The starting design was a 125-residue nanobody directed at a DM2 domain-containing protein from Triparma. All structures and binding effects described here come from computation, not measurement.

Target: MLLKSLQVLRLSPQLSNLIGTQTSSRPQAVKKVWEYIKSHNLQSCPTGDKRYIISDPKMLSTFGESRIHMLQLGRLMKPHFKEPVE

Starting nanobody: QVQLVESGGGVVQPGRSLRLSCAASGSTFNIFYMGWYRQAPGKQRELVASIIVIVDITNYADSVKGRFTISRDNSKNTMYLQMNSLKPEDTAVYYCYAIVAKSLDDWGGDYRDYWGQGTQVTVSS

Predicted complex (target, then binder):
Amino acid sequence: MLLKSLQVLRLSPQLSNLIGTQTSSRPQAVKKVWEYIKSHNLQSCPTGDKRYIISDPKMLSTFGESRIHMLQLGRLMKPHFKEPVE
Amino acid sequence: QVQLVESGGGVVQPGRSLRLSCAASGSTFNIFYMGWYRQAPGKQRELVASIIVIVDITNYADSVKGRFTISRDNSKNTMYLQMNSLKPEDTAVYYCYAIVAKSLDDWGGDYRDYWGQGTQVTVSS
């Protein structure tokens, strides 16, 4: 299977702080955000619906939402990808 | 467009097993999340089991932990739910659900979701 995108982008300061790198491809950044969510047990909506993420302070600082539906995540991440890195 | 097709439902006695399948097909897409939900008569639809594909993170409802197992076959773009030790309380319509990125390049863009039509599981003596 061929990887579709290998383009590496600079990340916003907020996303860089959240996932610990200053550059990433889009798929790798998504992976690292989810590793953060799982390791911090953020799929913790009181209703039990695991499609919702309850932000901790870093997530809130990064994405500006206290409660994030999975469908929003791509849109919320989009501004955090900046210029390509050669 | 993504299409989800469920199969494997049926009528079984308590204590028996069933395996549900959900095949995803359609235009180019990246499946981000797949899950099984169920709805019993008079109740709200509830999560049974899910997987976040890119990181292989699974979640289960407490009522099915240890009895049900979600898995995937990437070569067939198919998700499975192995349901062991079935109880009458597991009787419901089971729905496949997926969240996808619109294209292979759009991992940071808008996601879309899709539901299957449902398959009936009935556990009774």
């Amino acid at each position: 299977m061929l990887l579709k995108s290998l383009q590496v982008l600079r990340l916003s300061p907020q996303l860089s702080n959240l996932i610990g790198t200053q550059t990433s491809s889009r798929p790798q950044a998504v992976k690292k955000v989810w590793e953060y969510i799982k390791s911090h047990n953020l799929q913790s909506c009181p209703t039990g619906d695991k499609r919702y993420i309850i932000s901790d302070p870093k997530m809130l600082s990064t994405f500006g939402e206290s409660r994030i539906h999975m469908l929003q995540l791509g849109r919320l991440m989009k501004p955090h990808f900046k210029e390509p890195v050669e | 467009q993504v299409q989800l097709v469920e199969s494997g439902g049926g009528v079984v006695q308590p204590g028996r097993s069933l395996r549900l399948s959900c095949a995803a097909s359609g235009s180019t897409f990246n499946i981000f999340y797949m899950g099984w939900y169920r709805q019993a008569p008079g109740k709200q639809r509830e999560l049974v089991a899910s997987i976040i594909v890119i990181v292989d993170i699974t979640n289960y409802a407490d009522s099915v932990k240890g009895r049900f197992t979600i898995s995937r076959d990437n070569s067939k773009n198919t998700m499975y739910l192995q349901m062991n030790s079935l109880k009458p309380e597991d009787t419901a319509v089971y729905y496949c659900y997926a969240i996808v990125a619109k294209s292979l390049d759009d991992w940071g863009g808008d996601y879309r979701d899709y539901w299957g039509q449902g398959t009936q599981v009935t556990v009774s003596s």

Residues are numbered sequentially along each chain, without an antibody numbering scheme. The nanobody sat across a largely helical surface. In CDR1, Phe32 met target Val30 and Trp34, and Tyr33 met Met70. CDR2 laid Ile52, Ile54, Val55 and Ile57 along the target helix bearing Lys31, Trp34 and Lys38, while Ile99, Tyr111 and Asp113 of CDR3 gathered around target Leu71. This design was the first baseline, the running best from which each variant was made and against which it was judged.

## Variant 1

Y33W+L104F+D105S was strongly disfavored by the calculation. In the baseline, Tyr33 touched target Met70, Asp105 lay against Lys4, and Leu104 had no stable partner. The mutations added aromatic bulk and removed a charge near a lysine, but the variant could not be placed reliably, leaving the cause open.

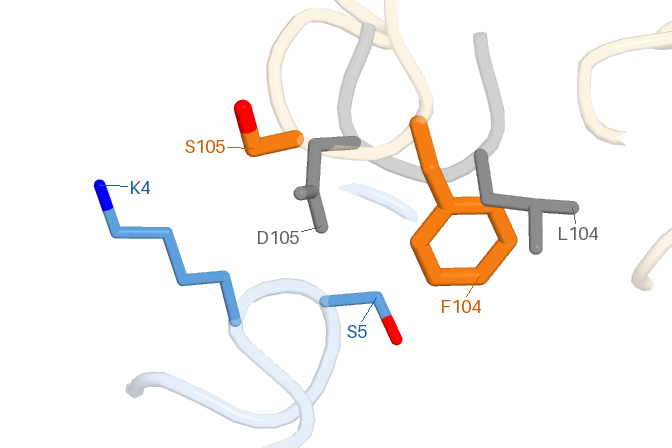
D105S and L104F are shown with target Lys4 and Ser5; in close-ups, old side chains are gray, new ones orange and target residues blue. These views use one predicted model apiece and draw its polar contacts as dashes; some don't hold up in repeat predictions, and the text doesn't count them.

## Variant 2

With I57L+R112E+D113H, predicted affinity rose, and this variant became the baseline. In CDR2, Ile57 had packed against target Lys38; Leu57 also reached Trp34 and Gln43, suggesting that its different branching fitted better. In CDR3, His113 only grazed Leu71, and Glu112 lost the faint contact Arg112 had made there. The binder shifted, bringing Phe32 onto Met70 and Leu71 and Ile54 onto Trp34, while Ile52 left Met70, Val55 left Lys31 and framework Leu47 left Lys50. No single mutation could be credited.

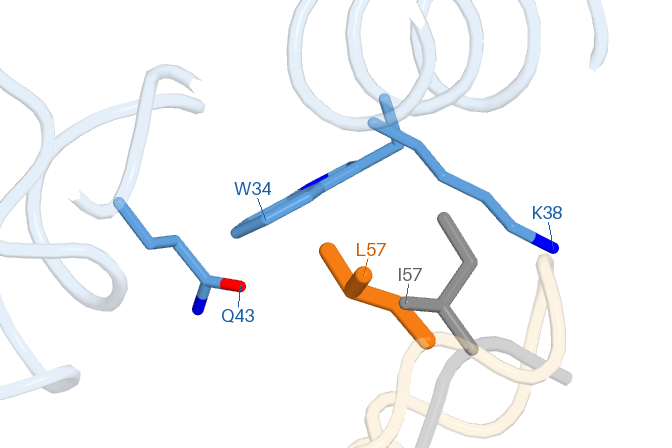
I57L is shown with target Trp34, Lys38 and Gln43.

## Variant 3

Y33F+I54M+S103L+H113N was predicted to be highly deleterious. Phe33 kept target Met70 and added Arg51, and Asn113 packed on Leu71, while position 103 remained without a steady partner. However, Met54 traded Trp34 for Val30, and the binder moved, separating Leu57 from Trp34 and Gln43 and Phe32 from Leu71. These losses may have outweighed new contacts at Lys50 and Arg51.

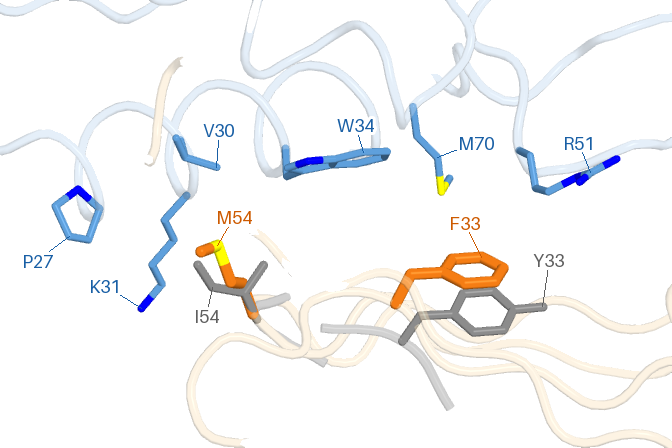
I54M and Y33F are shown with target residues including Val30, Trp34, Arg51 and Met70.

## Variant 4

D56E+L57F+L104V+D106P was far less likely to bind, by the model. Baseline Leu57 lay on target Trp34, Lys38 and Gln43, and Leu104 now rested on Pro27; Asp56 only brushed Lys38, and Asp106 had no steady contact. No dependable arrangement emerged, possibly because a rigid ring fitted poorly at 57 or proline constrained CDR3.

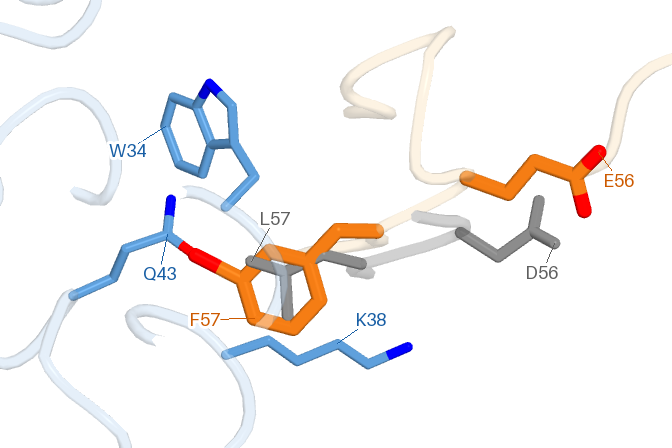
L57F and D56E are shown with target Trp34, Lys38 and Gln43.

## Variant 5

Predicted affinity fell sharply with V55L+D56N+Y111V, and the binding position became uncertain. Val55 had nestled against target Trp34, Glu35 and Lys38, with a backbone hydrogen bond to Lys38, and Tyr111 had covered Leu71. A longer side chain at 55 and a smaller one at 111 may have disturbed both patches.

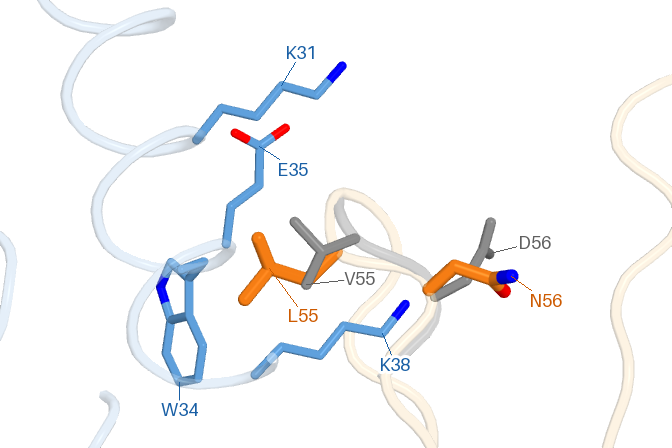
V55L and D56N are overlaid on the baseline pose with target Lys31, Trp34, Glu35 and Lys38.

## Variant 6

The calculation heavily disfavored D56S+L57Y+Y111P and gave no trustworthy complex. Tyrosine put a bulky ring where Leu57 had met target Trp34, while proline removed the ring beside Leu71 and restricted the CDR3 backbone. Either could have contributed.

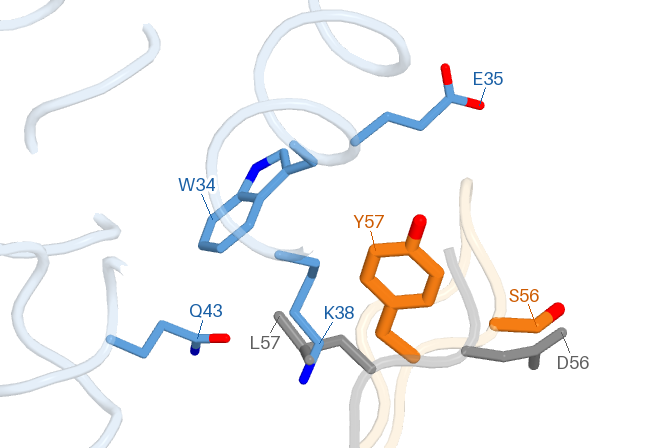
L57Y and D56S are shown with target Trp34, Glu35, Lys38 and Gln43.

## Variant 7

I54S+V55I+L104V was predicted to be very damaging, and its orientation was unresolved. Ile54 had supplied nonpolar surface to target Lys31 and Trp34, which a small, polar serine would struggle to replace. The side chains facing Glu35 and Pro27 changed too, so this explanation remained tentative.

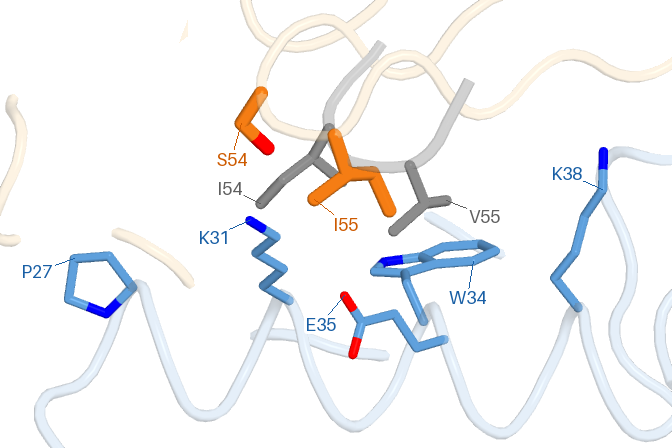
V55I and I54S are shown with target Pro27, Lys31, Trp34, Glu35 and Lys38.

## Variant 8

By the model, I52F+V55R+N59I+L104F was much less likely to bind. Ile52 and Val55 had both touched target Trp34, and Asn59 had hydrogen-bonded to Gln43. Isoleucine cannot make that side-chain bond, and Arg55 introduced positive charge near Lys38. Without a reliable structure, these remained possible explanations only.

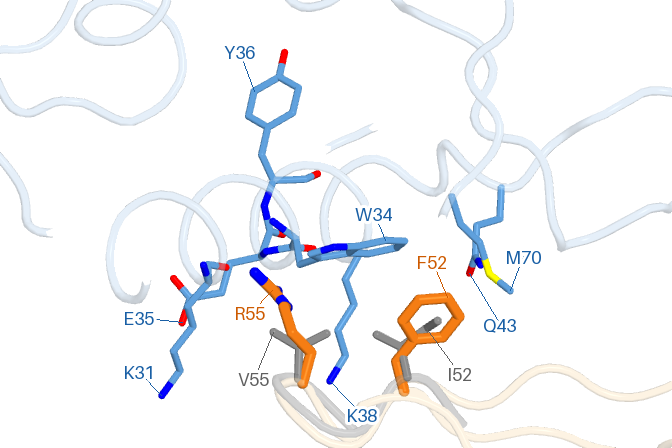
V55R and I52F are overlaid on the baseline pose with target residues including Trp34, Lys38 and Met70.

## Variant 9

I54F+D56G+H113D produced a large fall in predicted affinity. Phe54 met target Val30 and Lys31 but lost Trp34, and Gly56 gave up the light touch on Lys38. Restoring Asp113 restored its packing on Leu71. As in variant 3, the binder shifted and gained Lys50 and Arg51 contacts at an apparent cost: Val55 left Trp34, and Phe32 left Met70 and Leu71.

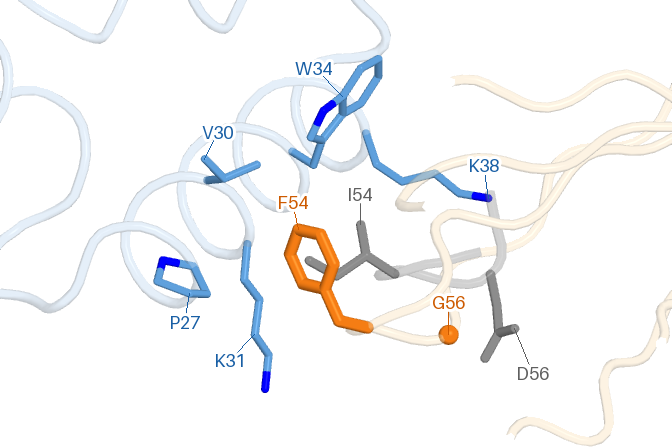
I54F and D56G are shown with target Pro27, Val30, Lys31, Trp34 and Lys38.

## Variant 10

D56G+L57I+D105F was strongly disfavored by the calculation, with no well-defined complex. It reversed the leucine mutation beside target Trp34 and replaced Asp105, which lay against Arg26 in the baseline. Removing acidic residues near Arg26 and Lys38 may have weakened charge complementarity.

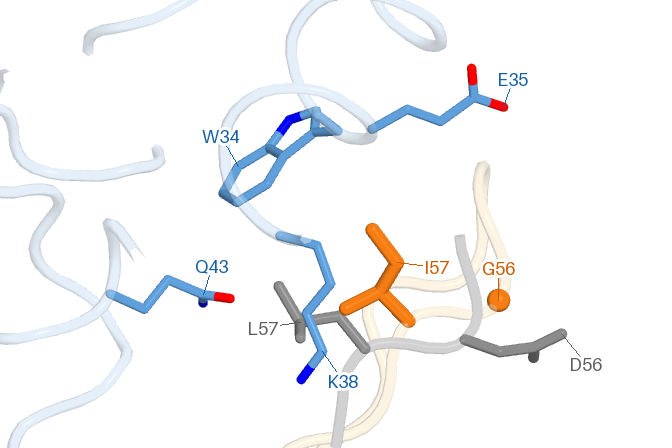
L57I and D56G are shown with target Trp34, Glu35, Lys38 and Gln43.

## Variant 11

Y33P+D56W+L104Q+G108A was predicted to be severely deleterious and could not be positioned with confidence. Gly108 had skimmed the target from Leu71 to Arg75, where even a methyl group might crowd the loop. The residues facing Met70, Lys38 and Pro27 also changed substantially, obscuring the cause.

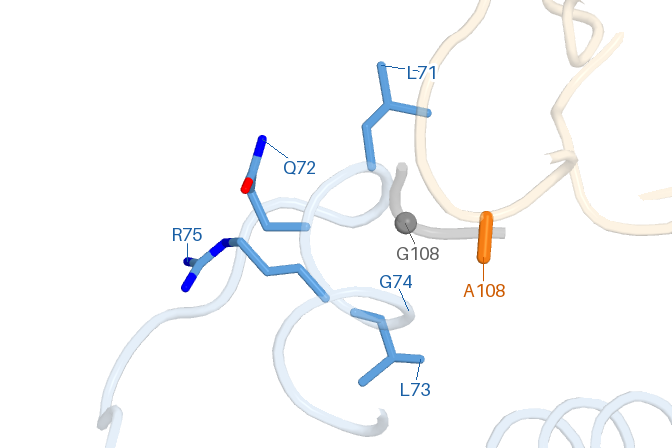
G108A is overlaid on the baseline pose with target Leu71 through Arg75.

## Variant 12

Y33N+S103D+Y111F+H113N was less likely to bind, by the model. Phe111 preserved the contact with target Leu71, Asn113 lost its marginal one, and Asp103 found no steady partner. Asn33 scarcely reached Met70, suggesting that a short, polar side chain covered the methionine poorly. Asp105 gained Lys4, which evidently did not compensate.

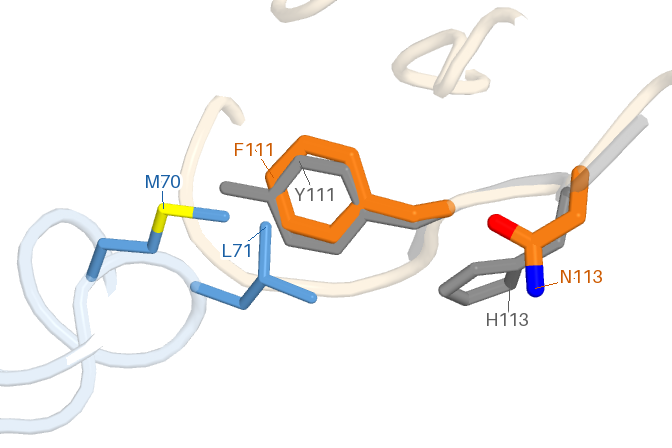
Y111F and H113N are shown with target Met70 and Leu71.

## Variant 13

Predicted affinity dropped steeply for D56G+I99L+L104I+D106F. Ile99 and Leu104 had contacted target Leu71 and Pro27, respectively, and both stayed hydrophobic, while two aspartates with little or no target contact were removed. The variant had no credible placement, and the earlier contacts did not explain the result.

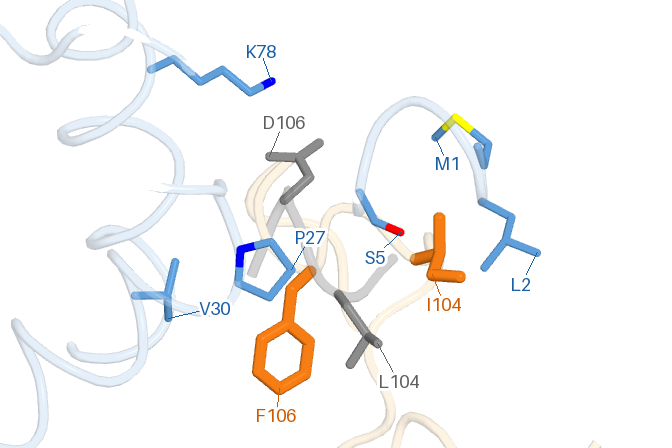
L104I and D106F are overlaid on the baseline pose with target residues including Leu2, Pro27 and Lys78.

## Variant 14

I52F+L57N+L104F was predicted to be highly damaging, leaving the complex ill-defined. Two aliphatic neighbors of target Trp34 were replaced, Ile52 by a larger ring and Leu57 by a polar amide, which plausibly spoiled the fit. The added bulk beside Pro27 could also have mattered.

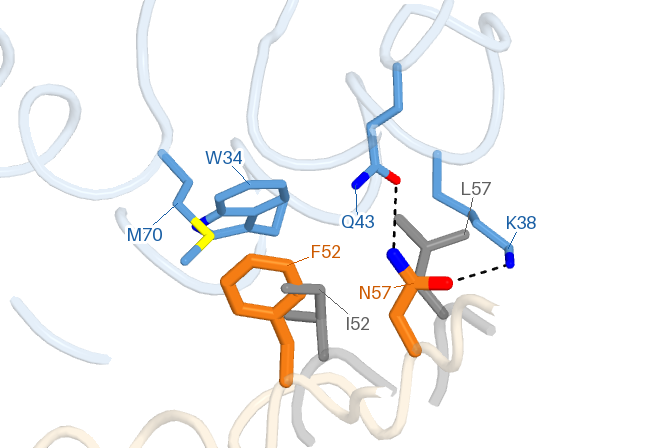
L57N and I52F are shown with target Trp34, Lys38, Gln43 and Met70.

## Variant 15

The calculation strongly disfavored Y33I+L104T+H113N and did not settle on a binding geometry. Beta-branched side chains replaced Tyr33 at target Met70 and Leu104 at Pro27, and may have reached these partners poorly. His113 had only grazed Leu71.

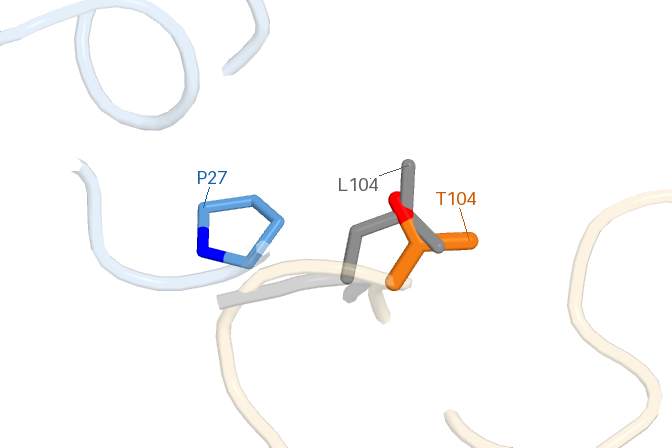
L104T is overlaid on the baseline pose with target Pro27.

## Variant 16

Y33L+A101E+D105E+Y111F was predicted to be beneficial and became the baseline. Leu33 retained target Met70 and Phe111 retained Leu71, so neither contact required a tyrosine. Whereas Asp105 had rested against Arg26, the longer Glu105 packed on Lys4 and made a backbone hydrogen bond with Arg26. Glu101, like the alanine before it, had no steady contact. Added negative charge may have suited this basic surface, although no mutation was tested alone.

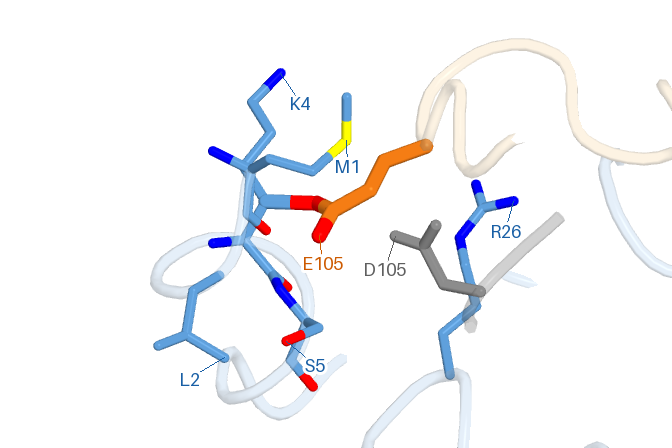
D105E is shown, with the previous binder overlaid on the new pose, beside target Met1, Leu2, Lys4, Ser5 and Arg26.

## Final design and target preferences

Variant 16 was the best design overall, carrying Y33L+I57L+A101E+D105E+Y111F+R112E+D113H. It had a confidently modelled interface and was far more likely to bind than the starting design, by the model.

Final nanobody: QVQLVESGGGVVQPGRSLRLSCAASGSTFNIFLMGWYRQAPGKQRELVASIIVIVDLTNYADSVKGRFTISRDNSKNTMYLQMNSLKPEDTAVYYCYAIVEKSLEDWGGDFEHYWGQGTQVTVSS

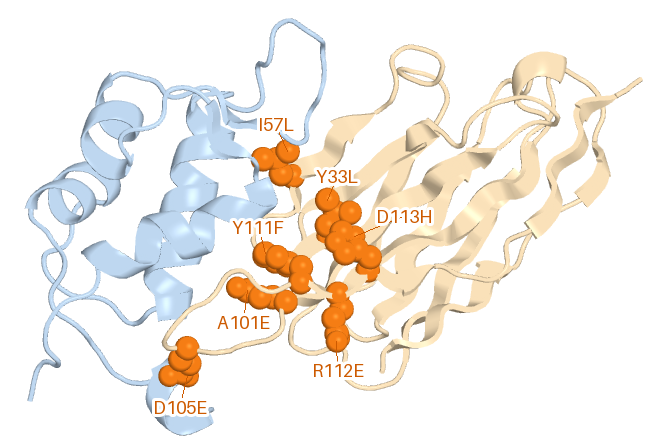
The final complex is shown with the target pale blue, the binder pale orange and side chains that differ from the start as orange spheres.

The predictions favored nonpolar coverage of two target patches. Trp34 and its helix took aliphatic side chains from binder Ile52, Ile54, Val55 and Leu57. Met70 and Leu71 took Leu33, Ile99 and Phe111, with Phe32 bridging the two patches. At the edges, the favored design paired binder Asn59 with target Gln43 and placed acidic Glu105 by Lys4 and Arg26.

The predictions argued against aromatic side chains at binder positions 52, 54 and 57, small polar ones at 33, 54 and 57, loss of the ring at 111, and shifts toward target Lys50 and Arg51 that sacrificed packing on Trp34. Every variant that altered binder Val55, Asp56 or Leu104 was also disfavored. Because mutations always came in groups, these preferences remain inferences.